User: The target is a putative transcriptional regulator from Photobacterium, possibly just one domain of it, and the binder is a nanobody.

Target sequence: MSEQSDSSINKFVDVYSKLSKHNLADLRAIYHQDIIFEDPAHRVVGWQNLDDYFNRLFKSVKECQFEIHETCFQQDTAYVQWTMTFSHPRLSGGKAREVKGCSCLKYRDGLVIYHRDYFDLGEMLYEGIPLVGGLIRRLKENL

Starting nanobody: EVQLVESGGGVVQPGGSLRLSCVASRIIVSDSNMAWYRQTPGNQRDWLATITSQGYLSYADSVKGRFTVSRDNAKNTVYLQMNSLRPEDTALYYCRDLYNNYWGQGTLVTVSS

Structure prediction before any mutation:
Amino acid sequence: MSEQSDSSINKFVDVYSKLSKHNLADLRAIYHQDIIFEDPAHRVVGWQNLDDYFNRLFKSVKECQFEIHETCFQQDTAYVQWTMTFSHPRLSGGKAREVKGCSCLKYRDGLVIYHRDYFDLGEMLYEGIPLVGGLIRRLKENL
Amino acid sequence: EVQLVESGGGVVQPGGSLRLSCVASRIIVSDSNMAWYRQTPGNQRDWLATITSQGYLSYADSVKGRFTVSRDNAKNTVYLQMNSLRPEDTALYYCRDLYNNYWGQGTLVTVSS
Repeated sequence: MSEQSDSSINKFVDVYSKLSKHNLADLRAIYHQDIIFEDPAHRVVGWQNLDDYFNRLFKSVKECQFEIHETCFQQDTAYVQWTMTFSHPRLSGGKAREVKGCSCLKYRDGLVIYHRDYFDLGEMLYEGIPLVGGLIRRLKENL
Repeated sequence: EVQLVESGGGVVQPGGSLRLSCVASRIIVSDSNMAWYRQTPGNQRDWLATITSQGYLSYADSVKGRFTVSRDNAKNTVYLQMNSLRPEDTALYYCRDLYNNYWGQGTLVTVSS
């Protein structure tokens, strides 16, 4: 259970739980200027590039909401378990999709300097593409 | 150009308390992420505490529970309240604007019997 006096992870959770295309500027208060952000498809270096990345992402999706579950914080490293609900017009006909994931966060001077997301990229993208998604799901069923 | 001026340092006995002040000019402290650091001779500056623009607080483990960072927006000032001081807290204490990467000149704290 996280301590009430360690507001770094609480800040991350608060900002991401409320995140929308209308409040992306709030991310500036949680990330270090020299942030390195990674996910299965991208590596983004520096705050300006990360700000640009999030603005592009939220322009392309209709909805994007995070539900934060368990958190674990030890020394300068945090792990945050989440479920993201989003919709994109080119995936699953624009229907809402859920993806479960975990973020590894490294802190320096009370700010996130490294952020790596772990999630199933196939579940997020490829399984929602017409025809290709059907093939992927069929392959997964026969594993 | 941003200026940060620390004050409130001095000599105090172990177990004592001090409050450090950092007065800023040419920035608004509530629009930035502000932090406190300390340095002993021959060593790197060690981070102690951060207060973000949104008012969130974080602390290094070595000072958690003894030090409190706060600010007074009307005075454009950031504070570090230091309680239960120990000889190892003897250092030069710096205020830093993390957004613009400016440092103050420091204020000396000596904890000795």

How does this design sit on the target?

Reply: It has no reliable placement, so its contacts are uncertain. All structures and outcomes here are computed predictions, and none is a laboratory measurement. Residues are numbered sequentially along each chain, without an antibody numbering scheme, and every swap is in the nanobody.

User: So if I introduce Ser58→Ile, does binding go down?

Reply: No, it is predicted to hold about steady. This CDR2 position trades a small hydroxyl side chain for a branched hydrocarbon. Neither version settles into a clear pose, so there is no sign that the added nonpolar surface finds a partner. The parent sequence, meaning the best design so far, keeps Ser58.

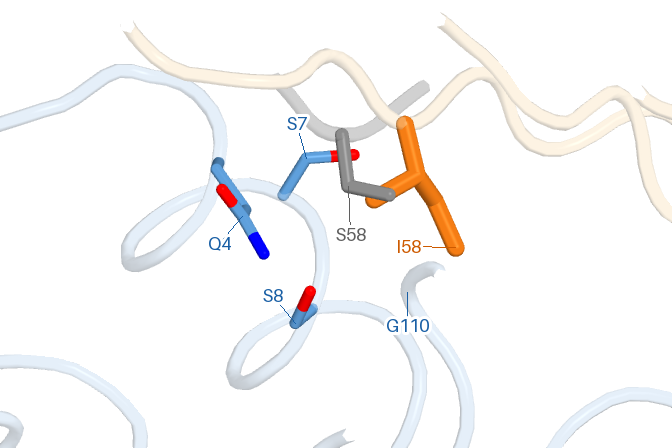
Ser58→Ile, with the old side chain in gray, the new one in orange, and target Gln4, Ser7, Ser8 and Gly110 in blue. In every panel, a dashed line is a polar contact in that particular model; only those that persist from model to model count as bonds in the text.

User: Is the Tyr56→Arg variant a weaker or stronger partner for the target?

Reply: Weaker, by prediction. Also in CDR2, this swap replaces an aromatic ring with a flexible, positively charged side chain. Losing the ring may matter, but the placement is too uncertain to show a lost contact. Tyr56 stays.

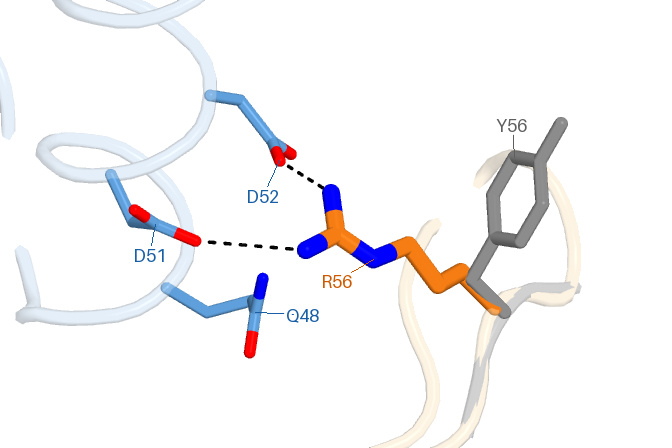
Tyr56→Arg with target Gln48, Asp51 and Asp52, the old binder laid onto the new pose.

User: Is binding to the target diminished in the Ser58→Asn variant?

Reply: Yes, modelled binding is diminished. Asparagine keeps the position polar while putting a larger amide in place of the hydroxyl. With no dependable pose before or after, the cause remains open, and the swap is dropped.

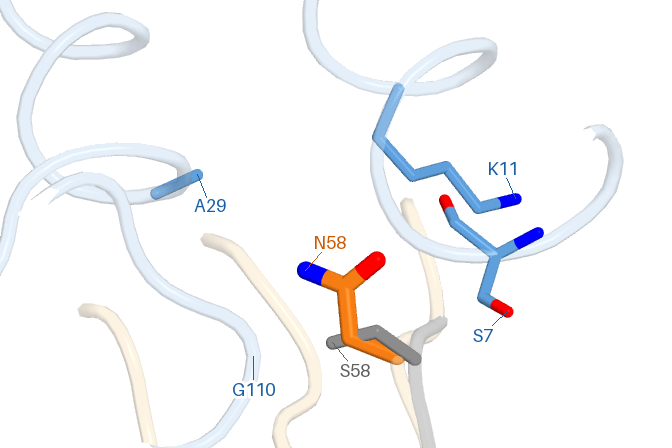
Ser58→Asn with target Ser7, Lys11, Ala29 and Gly110, the old binder overlaid on the new pose.

User: Sort Arg96→Lys into one of three bins: stronger binder, weaker binder, or no change.

Reply: Essentially no change is predicted. This CDR3 swap keeps the positive charge but carries it on an amine instead of a broad guanidinium group. The arginine's contacts are uncertain, and the lysine makes no consistent contact with the target. The parent sequence retains Arg96.

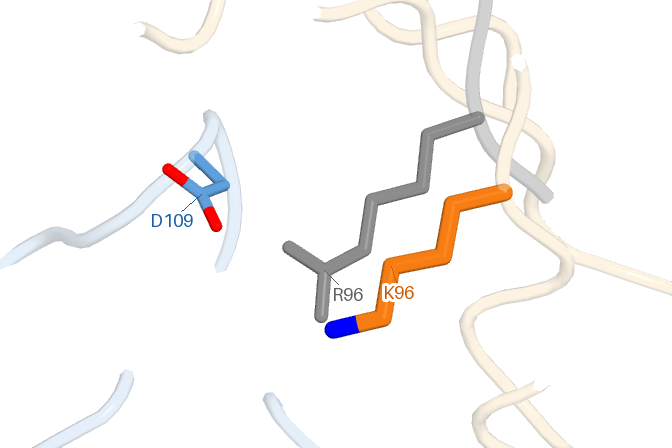
Arg96→Lys, shown with target Asp109.

User: Up, down, or flat: binding after Tyr56→Gln?

Reply: Down, as computed. Glutamine can form hydrogen bonds, as tyrosine can, but lacks its wide, flat face. Together with the arginine result, this suggests that the ring is useful, though neither variant has a pose firm enough to confirm it. The swap is not kept.

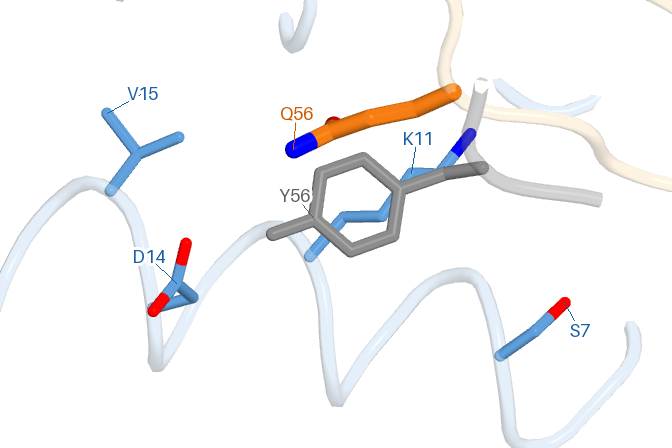
Tyr56→Gln, shown with target Ser7, Lys11, Asp14 and Val15.

User: If I introduce Leu57→Asn, does binding go down?

Reply: Yes, it is predicted to drop. A hydrophobic CDR2 side chain becomes a polar one of similar size. That could affect the loop's own packing or its fit to the target, and the uncertain poses cannot distinguish the two. Leu57 remains.

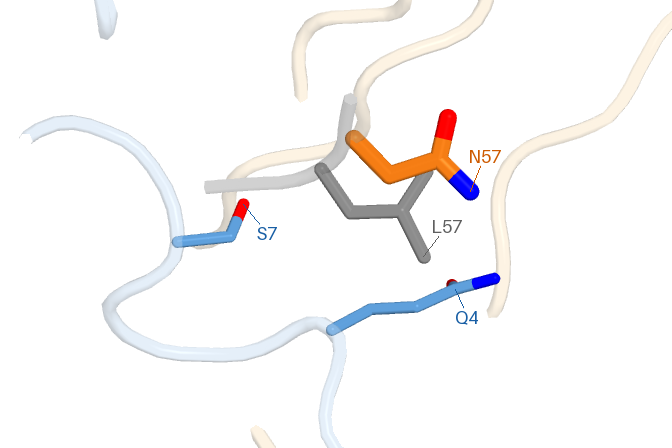
Leu57→Asn, shown with target Gln4 and Ser7.

User: Is the Tyr56→Phe variant a weaker or stronger partner?

Reply: Weaker, it appears from the prediction. Phenylalanine keeps the ring and removes only the hydroxyl, so being aromatic is apparently not enough here. Tyrosine's extra reach or polar tip may contribute, although the nanobody still has no settled placement. The parent sequence is unchanged.

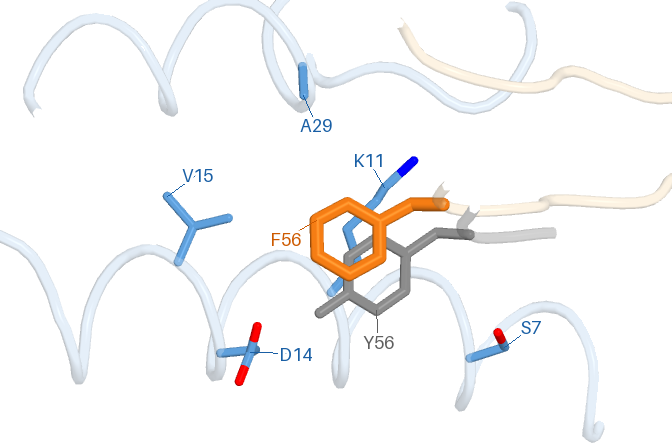
Tyr56→Phe, shown with target Ser7, Lys11, Asp14, Val15 and Ala29.

User: Is binding diminished in the Asn33→Phe variant?

Reply: Yes, it is expected to be. In CDR1, a compact amide gives way to a bulky ring with no hydrogen-bonding group. Either size or lost polarity could be responsible, as there is no trustworthy pose to consult. Asn33 stays.

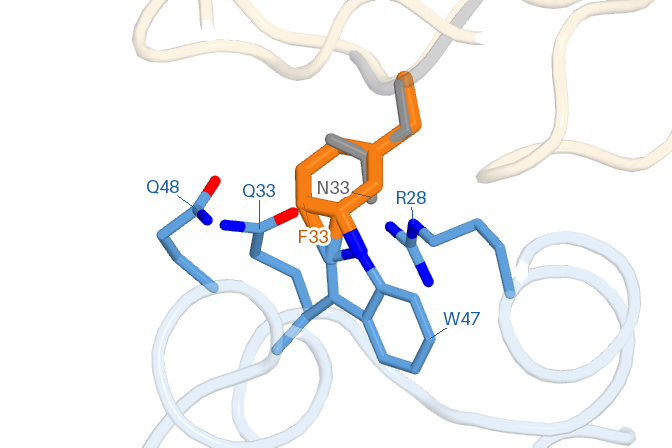
Asn33→Phe with target Arg28, Gln33, Trp47 and Gln48, the old binder laid onto the new pose.

User: Which bin does Asn33→Ser belong in: stronger binder, weaker binder, or no change?

Reply: Weaker binder, by prediction. Serine is small and polar, so excess bulk cannot explain both losses at this position. Asparagine's particular length and amide may be what counts, though the contacts are again unresolved. This swap is also discarded.

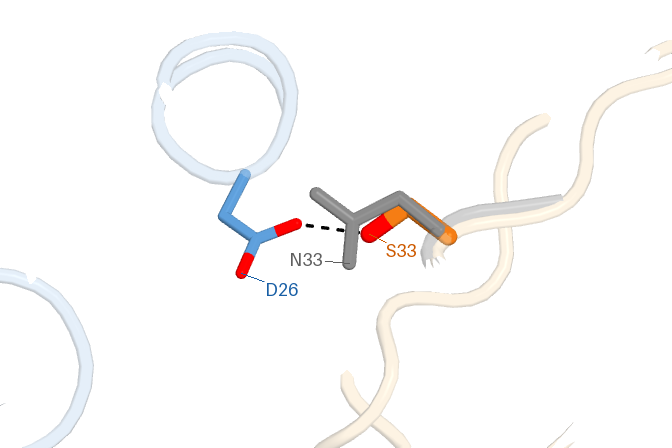
Asn33→Ser with target Asp26, the old binder overlaid on the new pose.

User: Up, down, or flat: binding after Thr52→Ile?

Reply: Down, in the model. Isoleucine preserves threonine's branching at this CDR2 position but replaces the hydroxyl with a larger, nonpolar ethyl group. No reliable contacts explain the decline, and the parent sequence keeps Thr52.

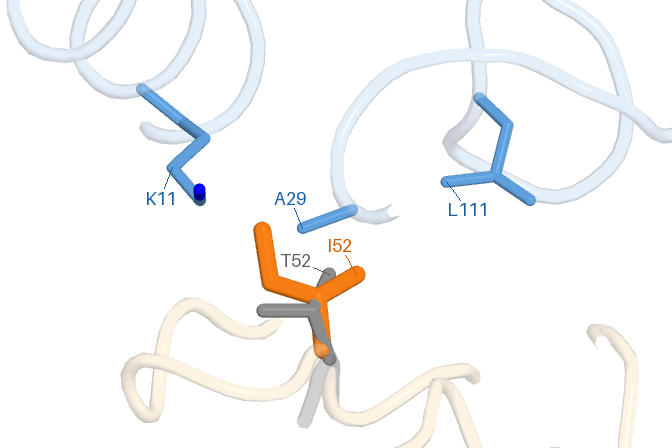
Thr52→Ile, shown with target Lys11, Ala29 and Leu111.

User: So if I introduce Leu98→Tyr, does binding go down?

Reply: Yes, predicted binding drops. This CDR3 swap exchanges a branched aliphatic side chain for a longer, rigid ring with a polar tip. It may be harder to accommodate, but neither version docks clearly enough to tell. Leu98 stays.

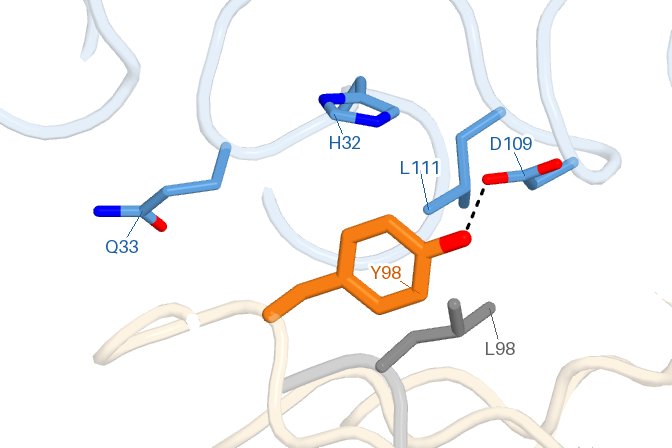
Leu98→Tyr, shown with target His32, Gln33, Asp109 and Leu111.

User: Is the Tyr56→Trp variant a weaker or stronger partner for the target?

Reply: Stronger, the prediction indicates. Where the tyrosine version has no clear placement, this variant takes up a defined pose, with Trp56 resting against Lys11 on a target helix. Lysine has a long hydrocarbon stem that a broad ring can cover.

Tryptophan fares better than tyrosine, while phenylalanine, glutamine and arginine fare worse. A reasonable inference is that the position favors a large aromatic surface, perhaps helped by a polar group on the ring. Trp56 enters the parent sequence.

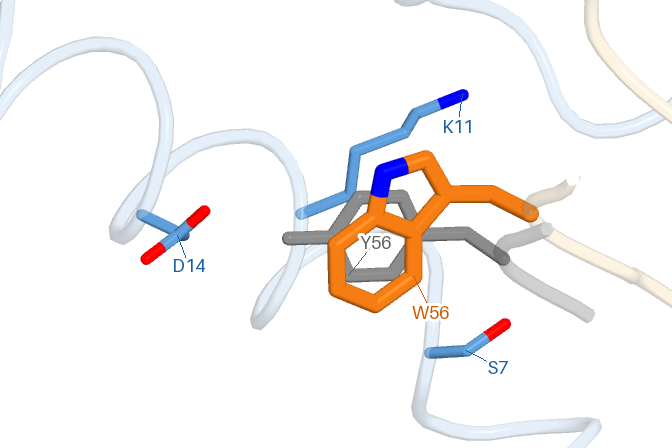
Tyr56→Trp, shown with target Ser7, Lys11 and Asp14.

User: Is binding diminished in the Leu57→Gln variant?

Reply: No, computed binding is about the same. Both residues hydrogen-bond to target Ser7 through their own backbone, which may explain why the side chain can change. That does not make every replacement harmless, since asparagine here set the starting design back. Leu57 is retained.

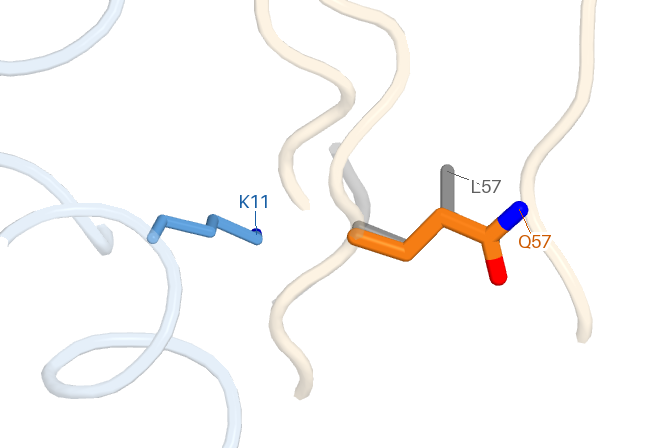
Leu57→Gln, shown with target Lys11.

User: Sort Asn33→Gln: stronger binder, weaker binder, or no change.

Reply: A far weaker binder, as predicted. In the parent sequence, Asn33 hydrogen-bonds to the backbone of target Arg28 and lies against target Leu111. With glutamine, the nanobody loses its defined pose.

The amide is the same but sits one methylene farther out, and a backbone partner has little freedom to follow it. Given the earlier losses with serine and phenylalanine, the position probably needs both asparagine's reach and its chemistry. Asn33 stays.

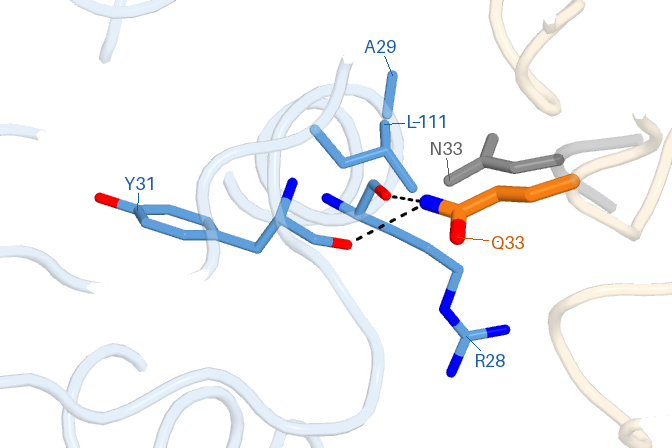
Asn33→Gln, shown with target Arg28, Ala29, Tyr31 and Leu111.

User: Up, down, or flat: binding after Ser58→Phe?

Reply: Up, by a large predicted margin. Ser58 only grazes target Gln4, Ser8 and Gly110, whereas Phe58 presses against target Ser8, Lys11 and Gly110, spanning a helix and a loop.

Serine is small and glycine has no side chain, so this patch of target plausibly leaves room for a flat ring to lie close to the backbone. Isoleucine and asparagine lack that shape and brought no gain, although they were tried without Trp56, which limits the comparison. Phe58 joins Trp56 in the parent sequence.

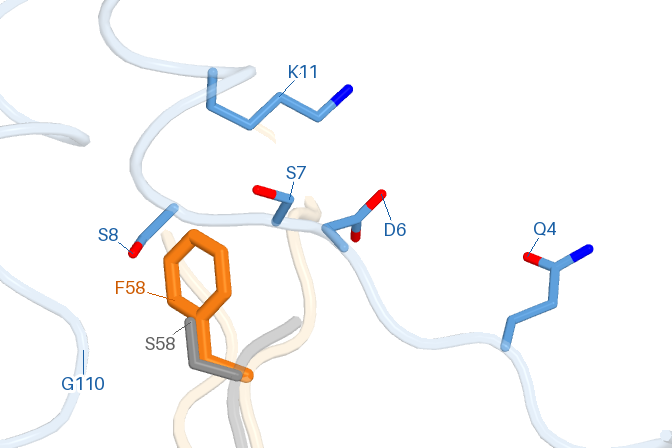
Ser58→Phe, shown with target Gln4, Ser7, Ser8, Lys11 and Gly110.

User: If I introduce Tyr99→Ser, does binding go down?

Reply: No, it is predicted to go up. Tyr99 in CDR3 leans on target Arg28 and target Trp47, while Ser99 only brushes target Arg28 and Gln33. Elsewhere, binder Leu98 gains packing against target Leu111, and the backbone of binder Asp31 loses a hydrogen bond to target Arg28.

Removing the ring may let CDR3 settle so that the two leucines meet, outweighing the lost contacts. That reading is an inference, but it illustrates how a side chain can touch the target without being the best fit. Ser99 is carried forward.

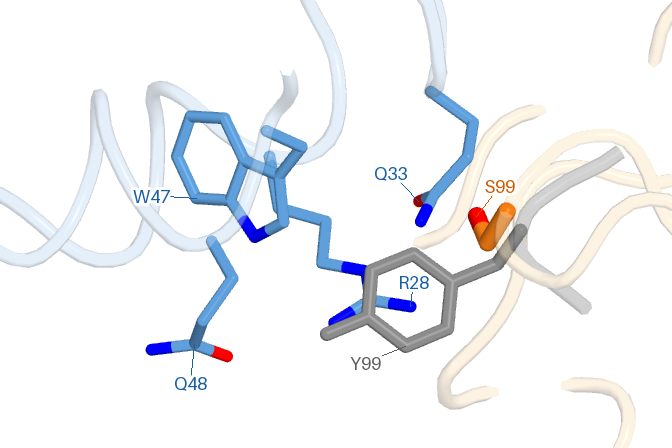
Tyr99→Ser, shown with target Arg28, Gln33, Trp47 and Gln48.

User: Is the Phe58→Arg variant a weaker or stronger partner?

Reply: Much weaker, according to the prediction. In the current parent sequence, Phe58 lies against target Ser8 and Gly110. Arg58 hydrogen-bonds to that serine and to the glycine's backbone, and still rests against the glycine. Binder Gln54 also gains a hydrogen bond to target Asp26.

Those contacts alone do not explain the loss. Possibly the new bonds fail to repay the cost of stripping water from a charged group, or the charge sits poorly near target Lys11. Phe58 stays.

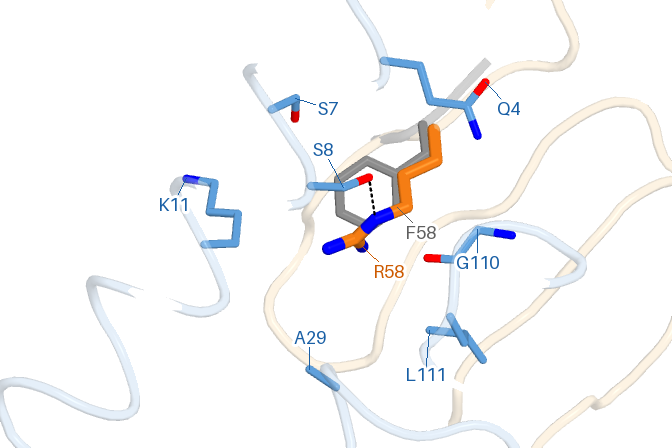
Phe58→Arg, shown with target Ser7, Ser8, Lys11, Ala29, Gly110 and Leu111.

User: Which design comes out best overall?

Reply: The one carrying Tyr56→Trp/Ser58→Phe/Tyr99→Ser. It is predicted to bind far better than the starting design, with moderate confidence in the modelled interface.

Final sequence: EVQLVESGGGVVQPGGSLRLSCVASRIIVSDSNMAWYRQTPGNQRDWLATITSQGWLFYADSVKGRFTVSRDNAKNTVYLQMNSLRPEDTALYYCRDLSNNYWGQGTLVTVSS

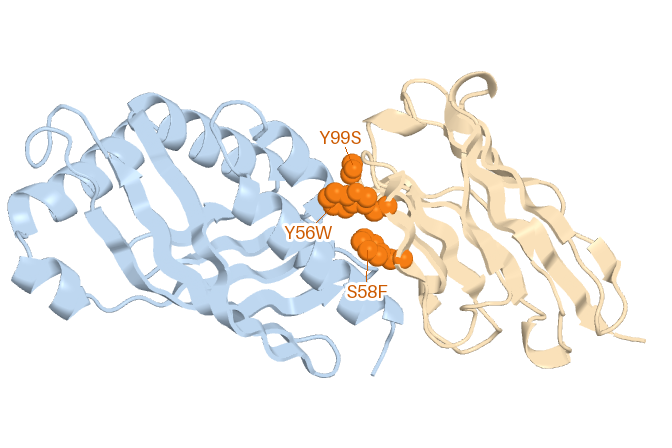
The whole final complex, with the target in pale blue, the binder in pale orange, and side chains that differ from the start as orange spheres.

User: What does this target want from a binder?

Reply: The predictions favor broad aromatic side chains in CDR2. Binder Trp56 covers target Lys11, Val15, Ala29 and Ile30, a helical patch rich in hydrocarbon, while binder Phe58 lies over target Ser8 and Gly110. Binder Thr52 and Gln54 add packing against target Ala29.

They also favor a short amide at binder position 33, reaching the backbone of target Arg28. Both Asn33 and binder Leu98 contact target Leu111, and a small residue at binder position 99 seems to help the leucines meet.

The polar center is target Asp109, in a loop. It forms a salt bridge with binder Arg96 and is surrounded by the nanobody's framework: Tyr37 hydrogen-bonds to it and packs against it, Thr50 bonds to its backbone, and binder Trp47 covers it along with target Gly110. These roles rest on the modelled structure, since the framework was never varied and lysine at 96 made little difference in the starting design.

In the binder, the predictions argue against smaller rings or nonaromatic residues at 56, arginine at 58, and replacing Asn33, even with glutamine. Isoleucine at 52, asparagine at 57 or 58, and tyrosine at 98 are also disfavored, though they were tried only before a clear pose emerged. At position 58 especially, a well-fitting ring is favored over extra hydrogen bonds.